# A nanobody against a helical face of an Alteromonadales orphan protein

The surface this nanobody covers, on an orphan protein from Alteromonadales, is built from helices. It combines hydrophobic side chains with polar amides and several acidic residues.

Target sequence: MCVLSIIQSEVVDDTNIELLQDKLNHYLCYILDGQLEKEEPHKYALPKRIELIIGHTQTDTLTNFLEQLVPILSSENISFVLKTE

Starting nanobody: DVQLVESGGGLVQPGGSLRLSCAASGRTFSTRVMGWFRQAPGKEREFIGAIYLKAGITYYAVSEKGRFTISRDNSKNTLYLQMNSLRPEDTAVYYCAASRLPLLPDRPENYDYWGQGTLVTVSS

Modelled complex:
Amino acid sequence: MCVLSIIQSEVVDDTNIELLQDKLNHYLCYILDGQLEKEEPHKYALPKRIELIIGHTQTDTLTNFLEQLVPILSSENISFVLKTE
Amino acid sequence: DVQLVESGGGLVQPGGSLRLSCAASGRTFSTRVMGWFRQAPGKEREFIGAIYLKAGITYYAVSEKGRFTISRDNSKNTLYLQMNSLRPEDTAVYYCAASRLPLLPDRPENYDYWGQGTLVTVSS
Repeated sequence: MCVLSIIQSEVVDDTNIELLQDKLNHYLCYILDGQLEKEEPHKYALPKRIELIIGHTQTDTLTNFLEQLVPILSSENISFVLKTE
Repeated sequence: DVQLVESGGGLVQPGGSLRLSCAASGRTFSTRVMGWFRQAPGKEREFIGAIYLKAGITYYAVSEKGRFTISRDNSKNTLYLQMNSLRPEDTAVYYCAASRLPLLPDRPENYDYWGQGTLVTVSS
């Protein structure tokens, strides 16, 4: 399993959701634009998963975003896991 | 590379409807996302919505109130924007954009290719 983790310590709301989107797009670019294959071909051959680790309550903003995100990731064979601390 | 050409813009009365088209040509097989943006004078480009071409998933800006619908034809080379209940504040240049990667689609910088735009004017 090739796992890419995002630790989000702040509560996600409308004021900072774009920062989370940027972190996700950085990983999506890394996975899908050839860099992972070039740098870590063994991991590229494995199933890929993105993990979001939050320390606080899941907001409506985050919930709605994840509902749109998961089908997009699934269509690229990338699994997603939300973890709470 | 991919070339994008928008068409269908023009003058329309408030409350009217308009359908914009975006014809894609070139290496279109490598394109994963297509989207619509607009830019009014003096404002930043505003995301309207996008479609993920592989899965057929549409994604609309949070601010979109359901007046606009994104679709494509069976050939996958033409993207449409159906605009209903048009208002003067919808006046803008409308841009088609495409990305090689299925990134989250809200940001203009995530798109590799852009059309020249088509002007929509909503006025009496």

All structures and binding effects here are computed predictions, not laboratory measurements. Numbering runs sequentially along each chain rather than by an antibody scheme. Each trial makes swaps in the working design, the best binder so far, and is judged against it.

## Trial 1: arginine 100 to serine

Arg100, in the binder's CDR3 loop, forms a salt bridge with target Asp33. Think of serine here as a large downgrade to predicted binding. No reliable pose emerges, plausibly because a short, neutral side chain cannot replace the charge pair.

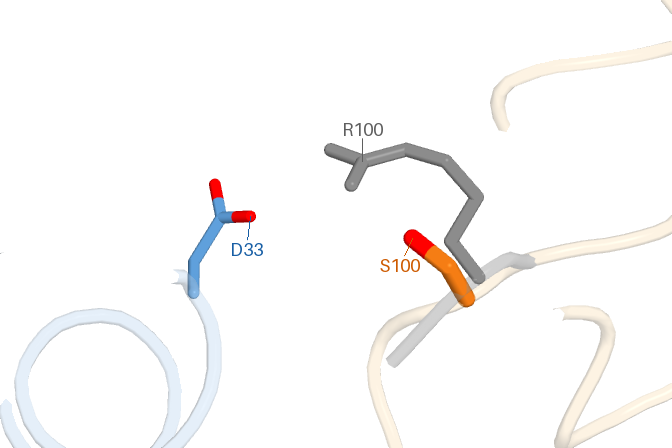
Arginine 100 to serine near Asp33, with the old side chain gray, the new one orange and target residues blue. Only one of the repeated predictions is pictured each time, with dashes for its possible hydrogen bonds; the text goes by what most predictions agree on, which may be fewer bonds.

## Trial 2: arginine 100 to tyrosine, leucine 103 to proline

Arg100 pairs with target Asp33, while Leu103, also in CDR3, rests on target Asn25 and Leu28. Tyrosine and proline together likely make a much looser binder, by the prediction. The placement is uncertain; lost charge or a backbone constrained by proline could each be responsible.

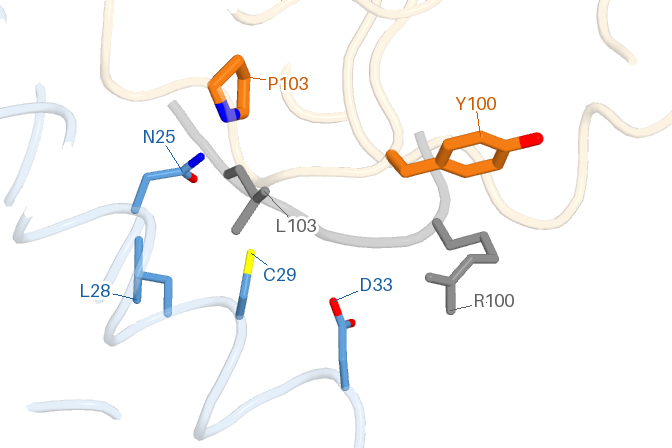
Arginine 100 to tyrosine and leucine 103 to proline, near target Asn25, Leu28 and Asp33.

## Trial 3: leucine 101 to aspartate, leucine 103 to lysine

In CDR3, Leu101 touches target Asp33, and Leu103 touches target Asn25 and Leu28. Given both swaps, predicted binding drops steeply. No convincing complex forms. Aspartate may repel Asp33, and lysine brings charge to a partly hydrophobic patch.

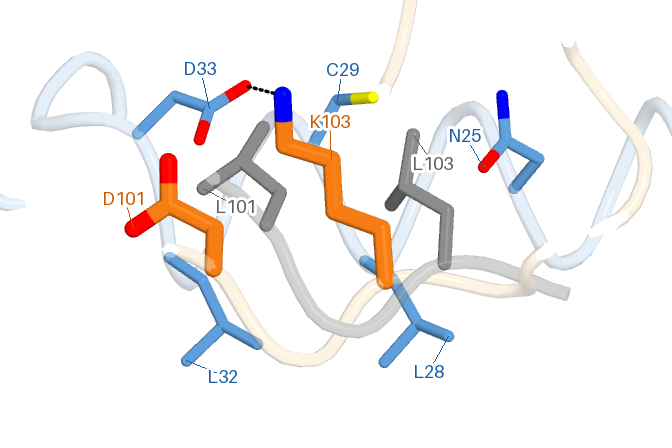
Leucine 101 to aspartate and leucine 103 to lysine, near target Asn25, Leu28 and Asp33.

## Trial 4: arginine 32 to asparagine

Arg32, in CDR1, makes a salt bridge to target Glu76. Think of asparagine as a major downgrade to modelled binding. The binder finds no dependable position, which suggests that arginine's reach and charge matter.

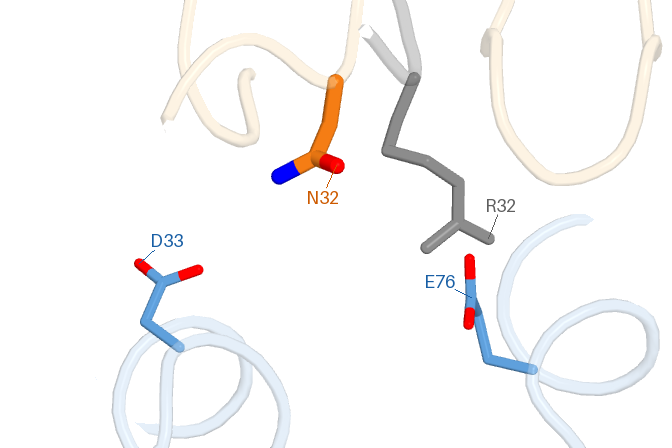
Arginine 32 to asparagine, with target Asp33 and Glu76.

## Trial 5: tyrosine 59 to histidine, proline 102 to tryptophan

Tyr59 in CDR2 lies against target Gln68, and Pro102 in CDR3 against target Leu32 and Glu76. The pair is predicted to make the binder looser than the working design.

Trp102 contacts target Leu28, Cys29, Leu32 and Ile72, with a backbone hydrogen bond to Asn25. However, His59 has no stable partner, and binder Arg107 loses its bridge to target Asp22. Those losses may outweigh the added packing.

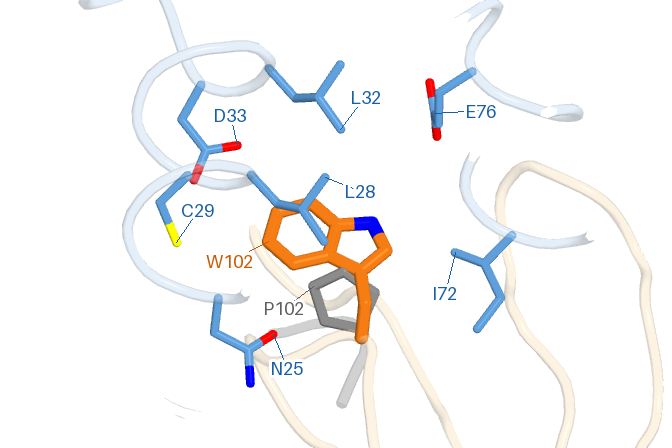
Proline 102 to tryptophan, among target Asn25, Leu28, Cys29, Leu32 and Ile72.

## Trial 6: leucine 103 to methionine

Leu103 sits on target Asn25 and Leu28. Given methionine, computed binding drops. Met103 keeps Asn25 but trades Leu28 for target Cys29, so branched leucine may fit this surface better than a flexible, unbranched chain.

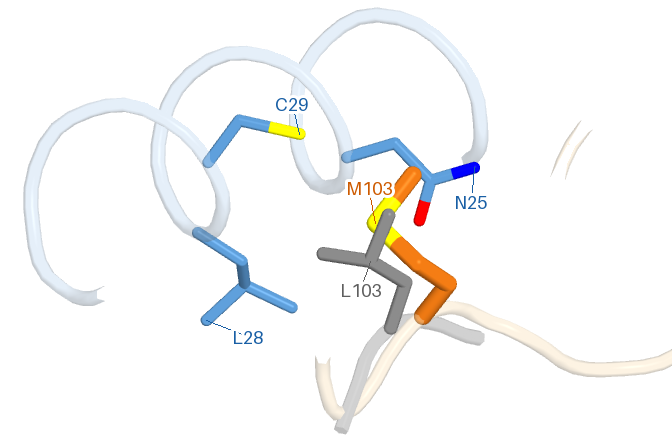
Leucine 103 to methionine, beside target Asn25, Leu28 and Cys29.

## Trial 7: alanine 55 to leucine

Ala55, in CDR2, only grazes target Ser75. Think of leucine as an upgrade to predicted binding; it enters the working design.

Leu55 reaches target Pro71 and Ser75, and binder Tyr52 and Lys54 gain contacts with Ser75. This fuller coverage probably offsets what binder Ile57, Tyr59 and Pro102 lose at target Pro71, Gln68 and Leu32, respectively.

CDR3 also shifts. Leu103 takes over Leu104's place against target Gln21, Leu24, Asn25, Phe65 and Leu69, while Leu104 now lies on target Glu18, Gln21 and Asp22.

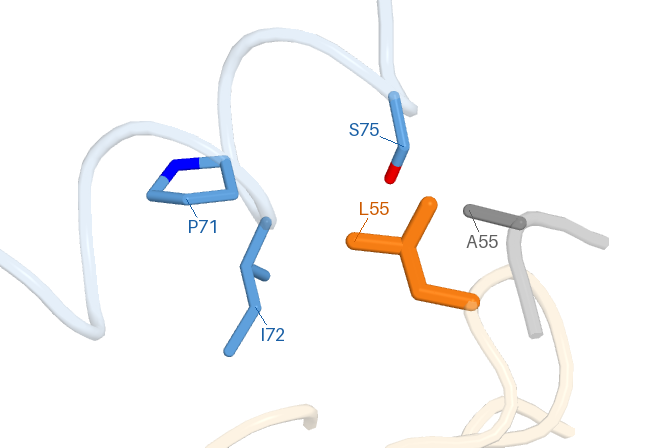
Alanine 55 to leucine, beside target Pro71, Ile72 and Ser75.

## Trial 8: leucine 103 to histidine, leucine 104 to threonine

Leu103 now covers the hydrophobic patch of target Leu24, Phe65 and Leu69, with Leu104 on the polar stretch around target Gln21. These swaps likely make a far looser binder in the model. No trustworthy pose results, perhaps because histidine is too polar for that patch, though threonine may contribute.

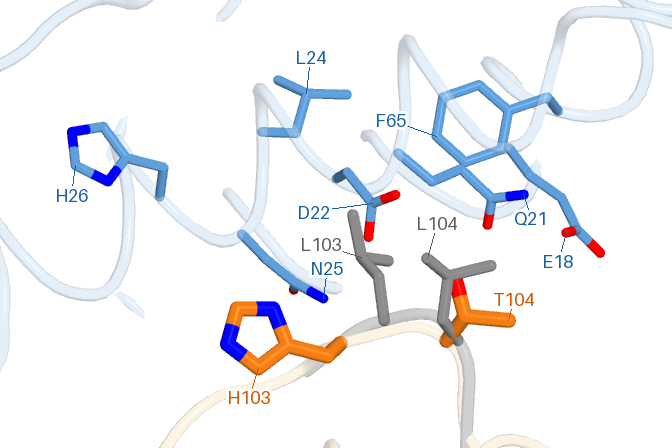
Leucine 103 to histidine and leucine 104 to threonine, near target Glu18, Gln21, Leu24 and Phe65.

## Trial 9: leucine 103 to asparagine, arginine 107 to glutamate

Leu103 occupies the same patch, and Arg107 in CDR3 bridges target Glu18 and Asp22. Given both swaps, expected binding falls sharply. The new contacts cannot be assigned, but burying an amide and setting glutamate against acids are both plausible costs.

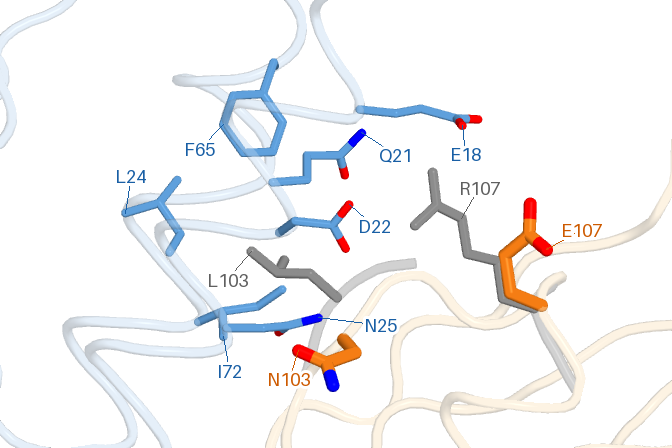
Leucine 103 to asparagine and arginine 107 to glutamate, near target Glu18, Asp22, Leu24 and Phe65.

## Trial 10: tyrosine 52 to tryptophan, proline 102 to leucine

Tyr52, in CDR2, leans on target Ile72 and hydrogen-bonds to Ser75 and Glu76. Binder Pro102 touches target Leu28. Think of the pair as an upgrade to computed binding; both swaps join Leu55 in the working design.

Trp52 keeps Ile72 without the hydrogen bonds, and Leu102 spans target Leu28, Ile72 and Glu76. Binder Lys54 leaves Ser75 and settles against Glu76. Broader hydrophobic packing probably explains the gain, though neither swap can be credited alone.

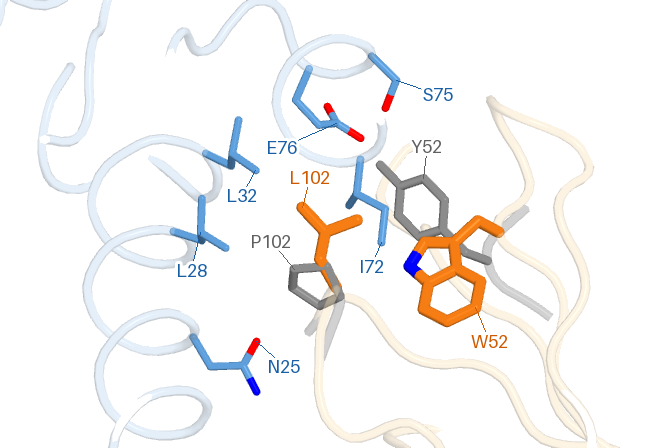
Tyrosine 52 to tryptophan and proline 102 to leucine, with target Leu28, Ile72, Ser75 and Glu76.

## Trial 11: tryptophan 52 to tyrosine, arginine 107 to proline

Trp52 covers target Ile72, and Arg107 pairs with target Glu18 and Asp22. Together the swaps are expected to make a much looser binder. The complex is poorly defined. Since earlier designs dock with Tyr52, replacing arginine is the likelier cause.

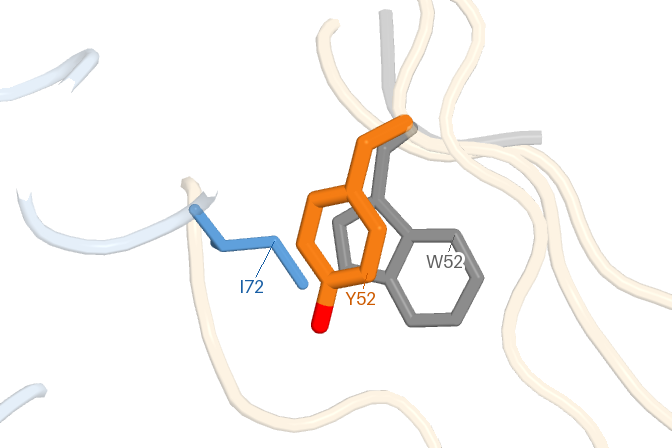
Tryptophan 52 to tyrosine, beside target Ile72.

## Trial 12: lysine 54 to arginine, leucine 104 to threonine

Lys54, in CDR2, lies along target Glu76 and forms a salt bridge with it. Leu104 touches target Glu18, Gln21 and Asp22. Given these swaps, modelled binding drops heavily.

Arg54 keeps the bridge but not the packing. Thr104 retains Gln21 and hydrogen-bonds to target Asn25, while binder Leu103 loses Gln21. These modest changes do not explain so large a fall.

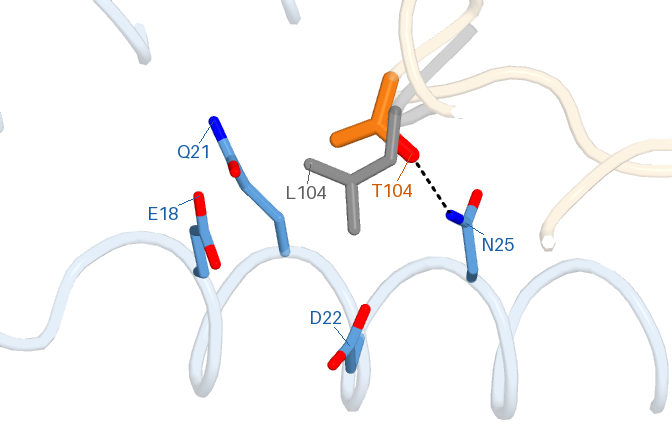
Leucine 104 to threonine, among target Glu18, Gln21, Asp22 and Asn25.

## Trial 13: lysine 54 to histidine, leucine 103 to valine

Lys54 pairs with target Glu76, and Leu103 contacts target Gln21, Leu24, Asn25 and Leu69. Think of this combination as a severe downgrade to predicted binding. There is no clear pose. Mostly neutral histidine would weaken the charge pair, and valine may be too short for the hydrophobic patch.

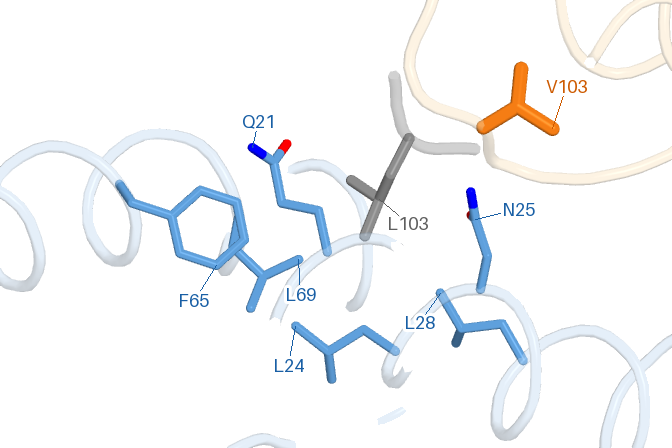
Leucine 103 to valine, near target Leu24, Asn25, Phe65 and Leu69.

## Trial 14: leucine 101 to valine

Leu101 now rests against target Asn25. Valine alone likely makes the binder far looser, according to the prediction. The docking becomes unreliable, which the old contact hardly explains; branching next to the backbone may disturb CDR3.

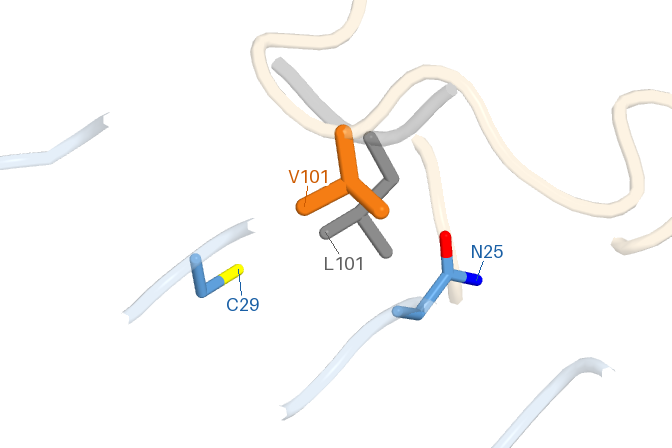
Leucine 101 to valine, near target Asn25 and Cys29.

## Trial 15: leucine 104 to glutamate

Leu104 lies over target Glu18, Gln21 and Asp22. Given glutamate, computed binding drops a long way. No credible arrangement appears, probably because the new carboxylate is repelled by the target's acids.

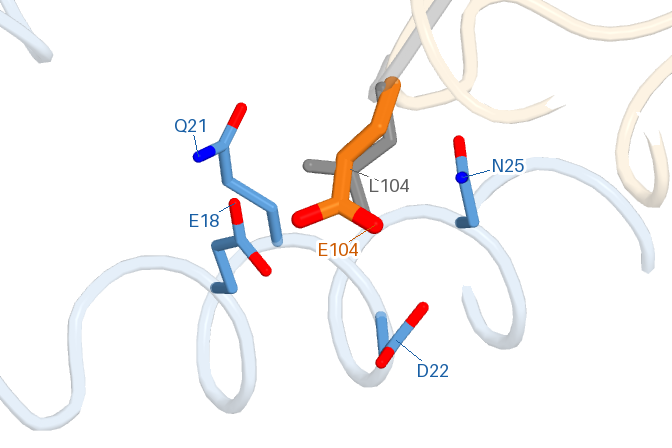
Leucine 104 to glutamate, near target Glu18, Gln21 and Asp22.

## Trial 16: lysine 54 to tyrosine, leucine 102 to isoleucine

Lys54 bridges to target Glu76, and Leu102 touches target Leu28, Ile72 and Glu76. Think of these swaps as a large downgrade to expected binding. The pose is unresolved. Tyrosine removes a charge and isoleucine moves a branch point, and either could be responsible.

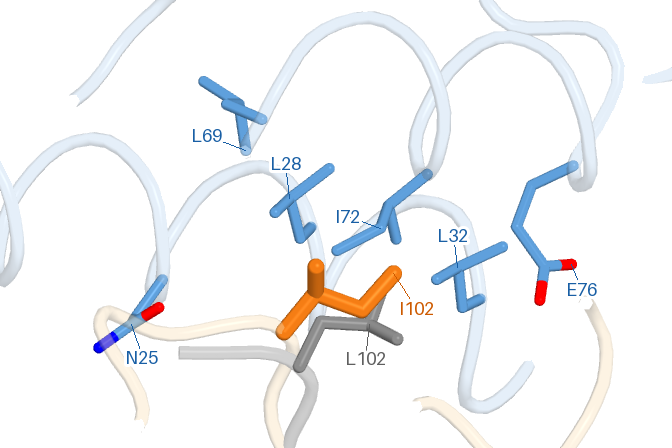
Leucine 102 to isoleucine, among target Leu28, Leu32, Ile72 and Glu76.

## Trial 17: arginine 32 to asparagine

In the current working design, Arg32 lies on target Leu32 and pairs with Asp33 instead of Glu76. Asparagine is predicted to make a far looser binder here too. Again no firm pose emerges, suggesting that a long, positive side chain matters with either acidic partner.

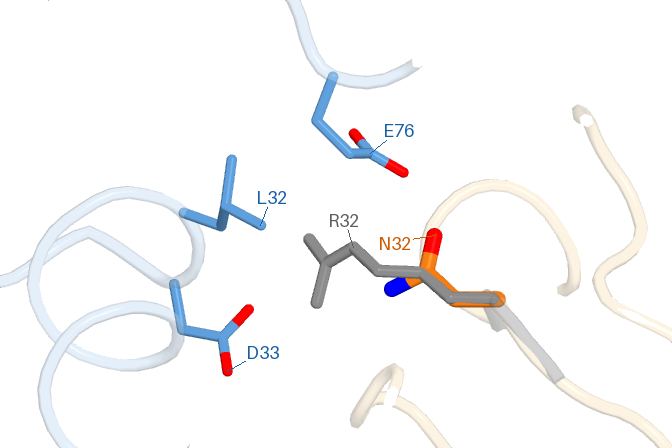
Arginine 32 to asparagine, near target Leu32, Asp33 and Glu76.

## Trial 18: leucine 55 to alanine, leucine 104 to glycine

Leu55 covers target Pro71, Ile72 and Ser75, and Leu104 covers target Glu18, Gln21 and Asp22. Given both swaps, predicted binding rises, and this becomes the working design.

Ala55 merely brushes Ser75, as Gly104 does Gln21, and binder Leu103 loses Gln21. In return, Trp52 reaches target Gln68, Ile57 regains target Pro71, and Arg107 hydrogen-bonds to the backbone of target Glu18. Less bulk may let these neighbours settle, and glycine takes a greasy side chain off a polar surface. Neither swap is tested alone.

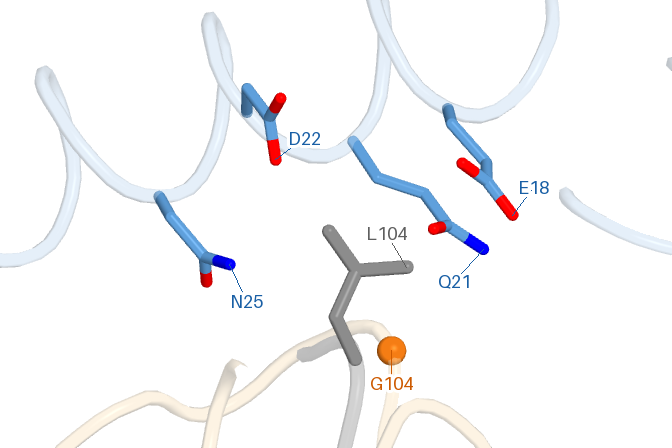
Leucine 104 to glycine, beside target Glu18, Gln21, Asp22 and Asn25.

## The resulting design and what the target wants

The best design overall is: DVQLVESGGGLVQPGGSLRLSCAASGRTFSTRVMGWFRQAPGKEREFIGAIWLKAGITYYAVSEKGRFTISRDNSKNTLYLQMNSLRPEDTAVYYCAASRLLLGPDRPENYDYWGQGTLVTVSS

It carries tyrosine 52 to tryptophan, proline 102 to leucine and leucine 104 to glycine, with position 55 back at alanine. Its predicted binding is far better than the starting nanobody's, and its interface is modelled with confidence.

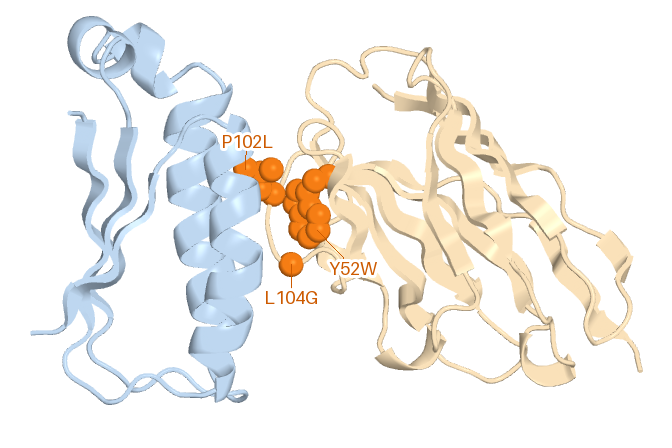
The whole final complex, with the target pale blue, the binder pale orange and side chains that differ from the start as orange spheres.

The predictions favor a hydrophobic centre. Binder Leu102 covers target Leu28 and Ile72, and Leu103 covers target Leu24, Leu28 and Leu69. Both make backbone hydrogen bonds to target Asn25, against which binder Leu101 also rests. From CDR2, Trp52 and Ile57 extend the packing across target Gln68, Ile72 and Pro71.

Around that centre they favor long, positive side chains: binder Arg32 for target Asp33, Lys54 for target Glu76, and Arg107 for target Glu18 and Asp22. The evidence is cleanest for Arg32, since the other two change only in paired swaps. Binder Arg100 is also worth keeping, as it matters in the starting pose. Small residues at binder positions 55 and 104 are favored together, although leucine at 55 helps in the earlier setting.

The predictions disfavor removing those positive charges, putting polar residues in the centre, and placing acids opposite the target's own. Binder Glu109 remains close to target Glu18, an untested liability. Even conservative swaps, such as valine at binder position 101 or methionine at 103, cost predicted binding, so side-chain shape appears to matter along with hydrophobicity.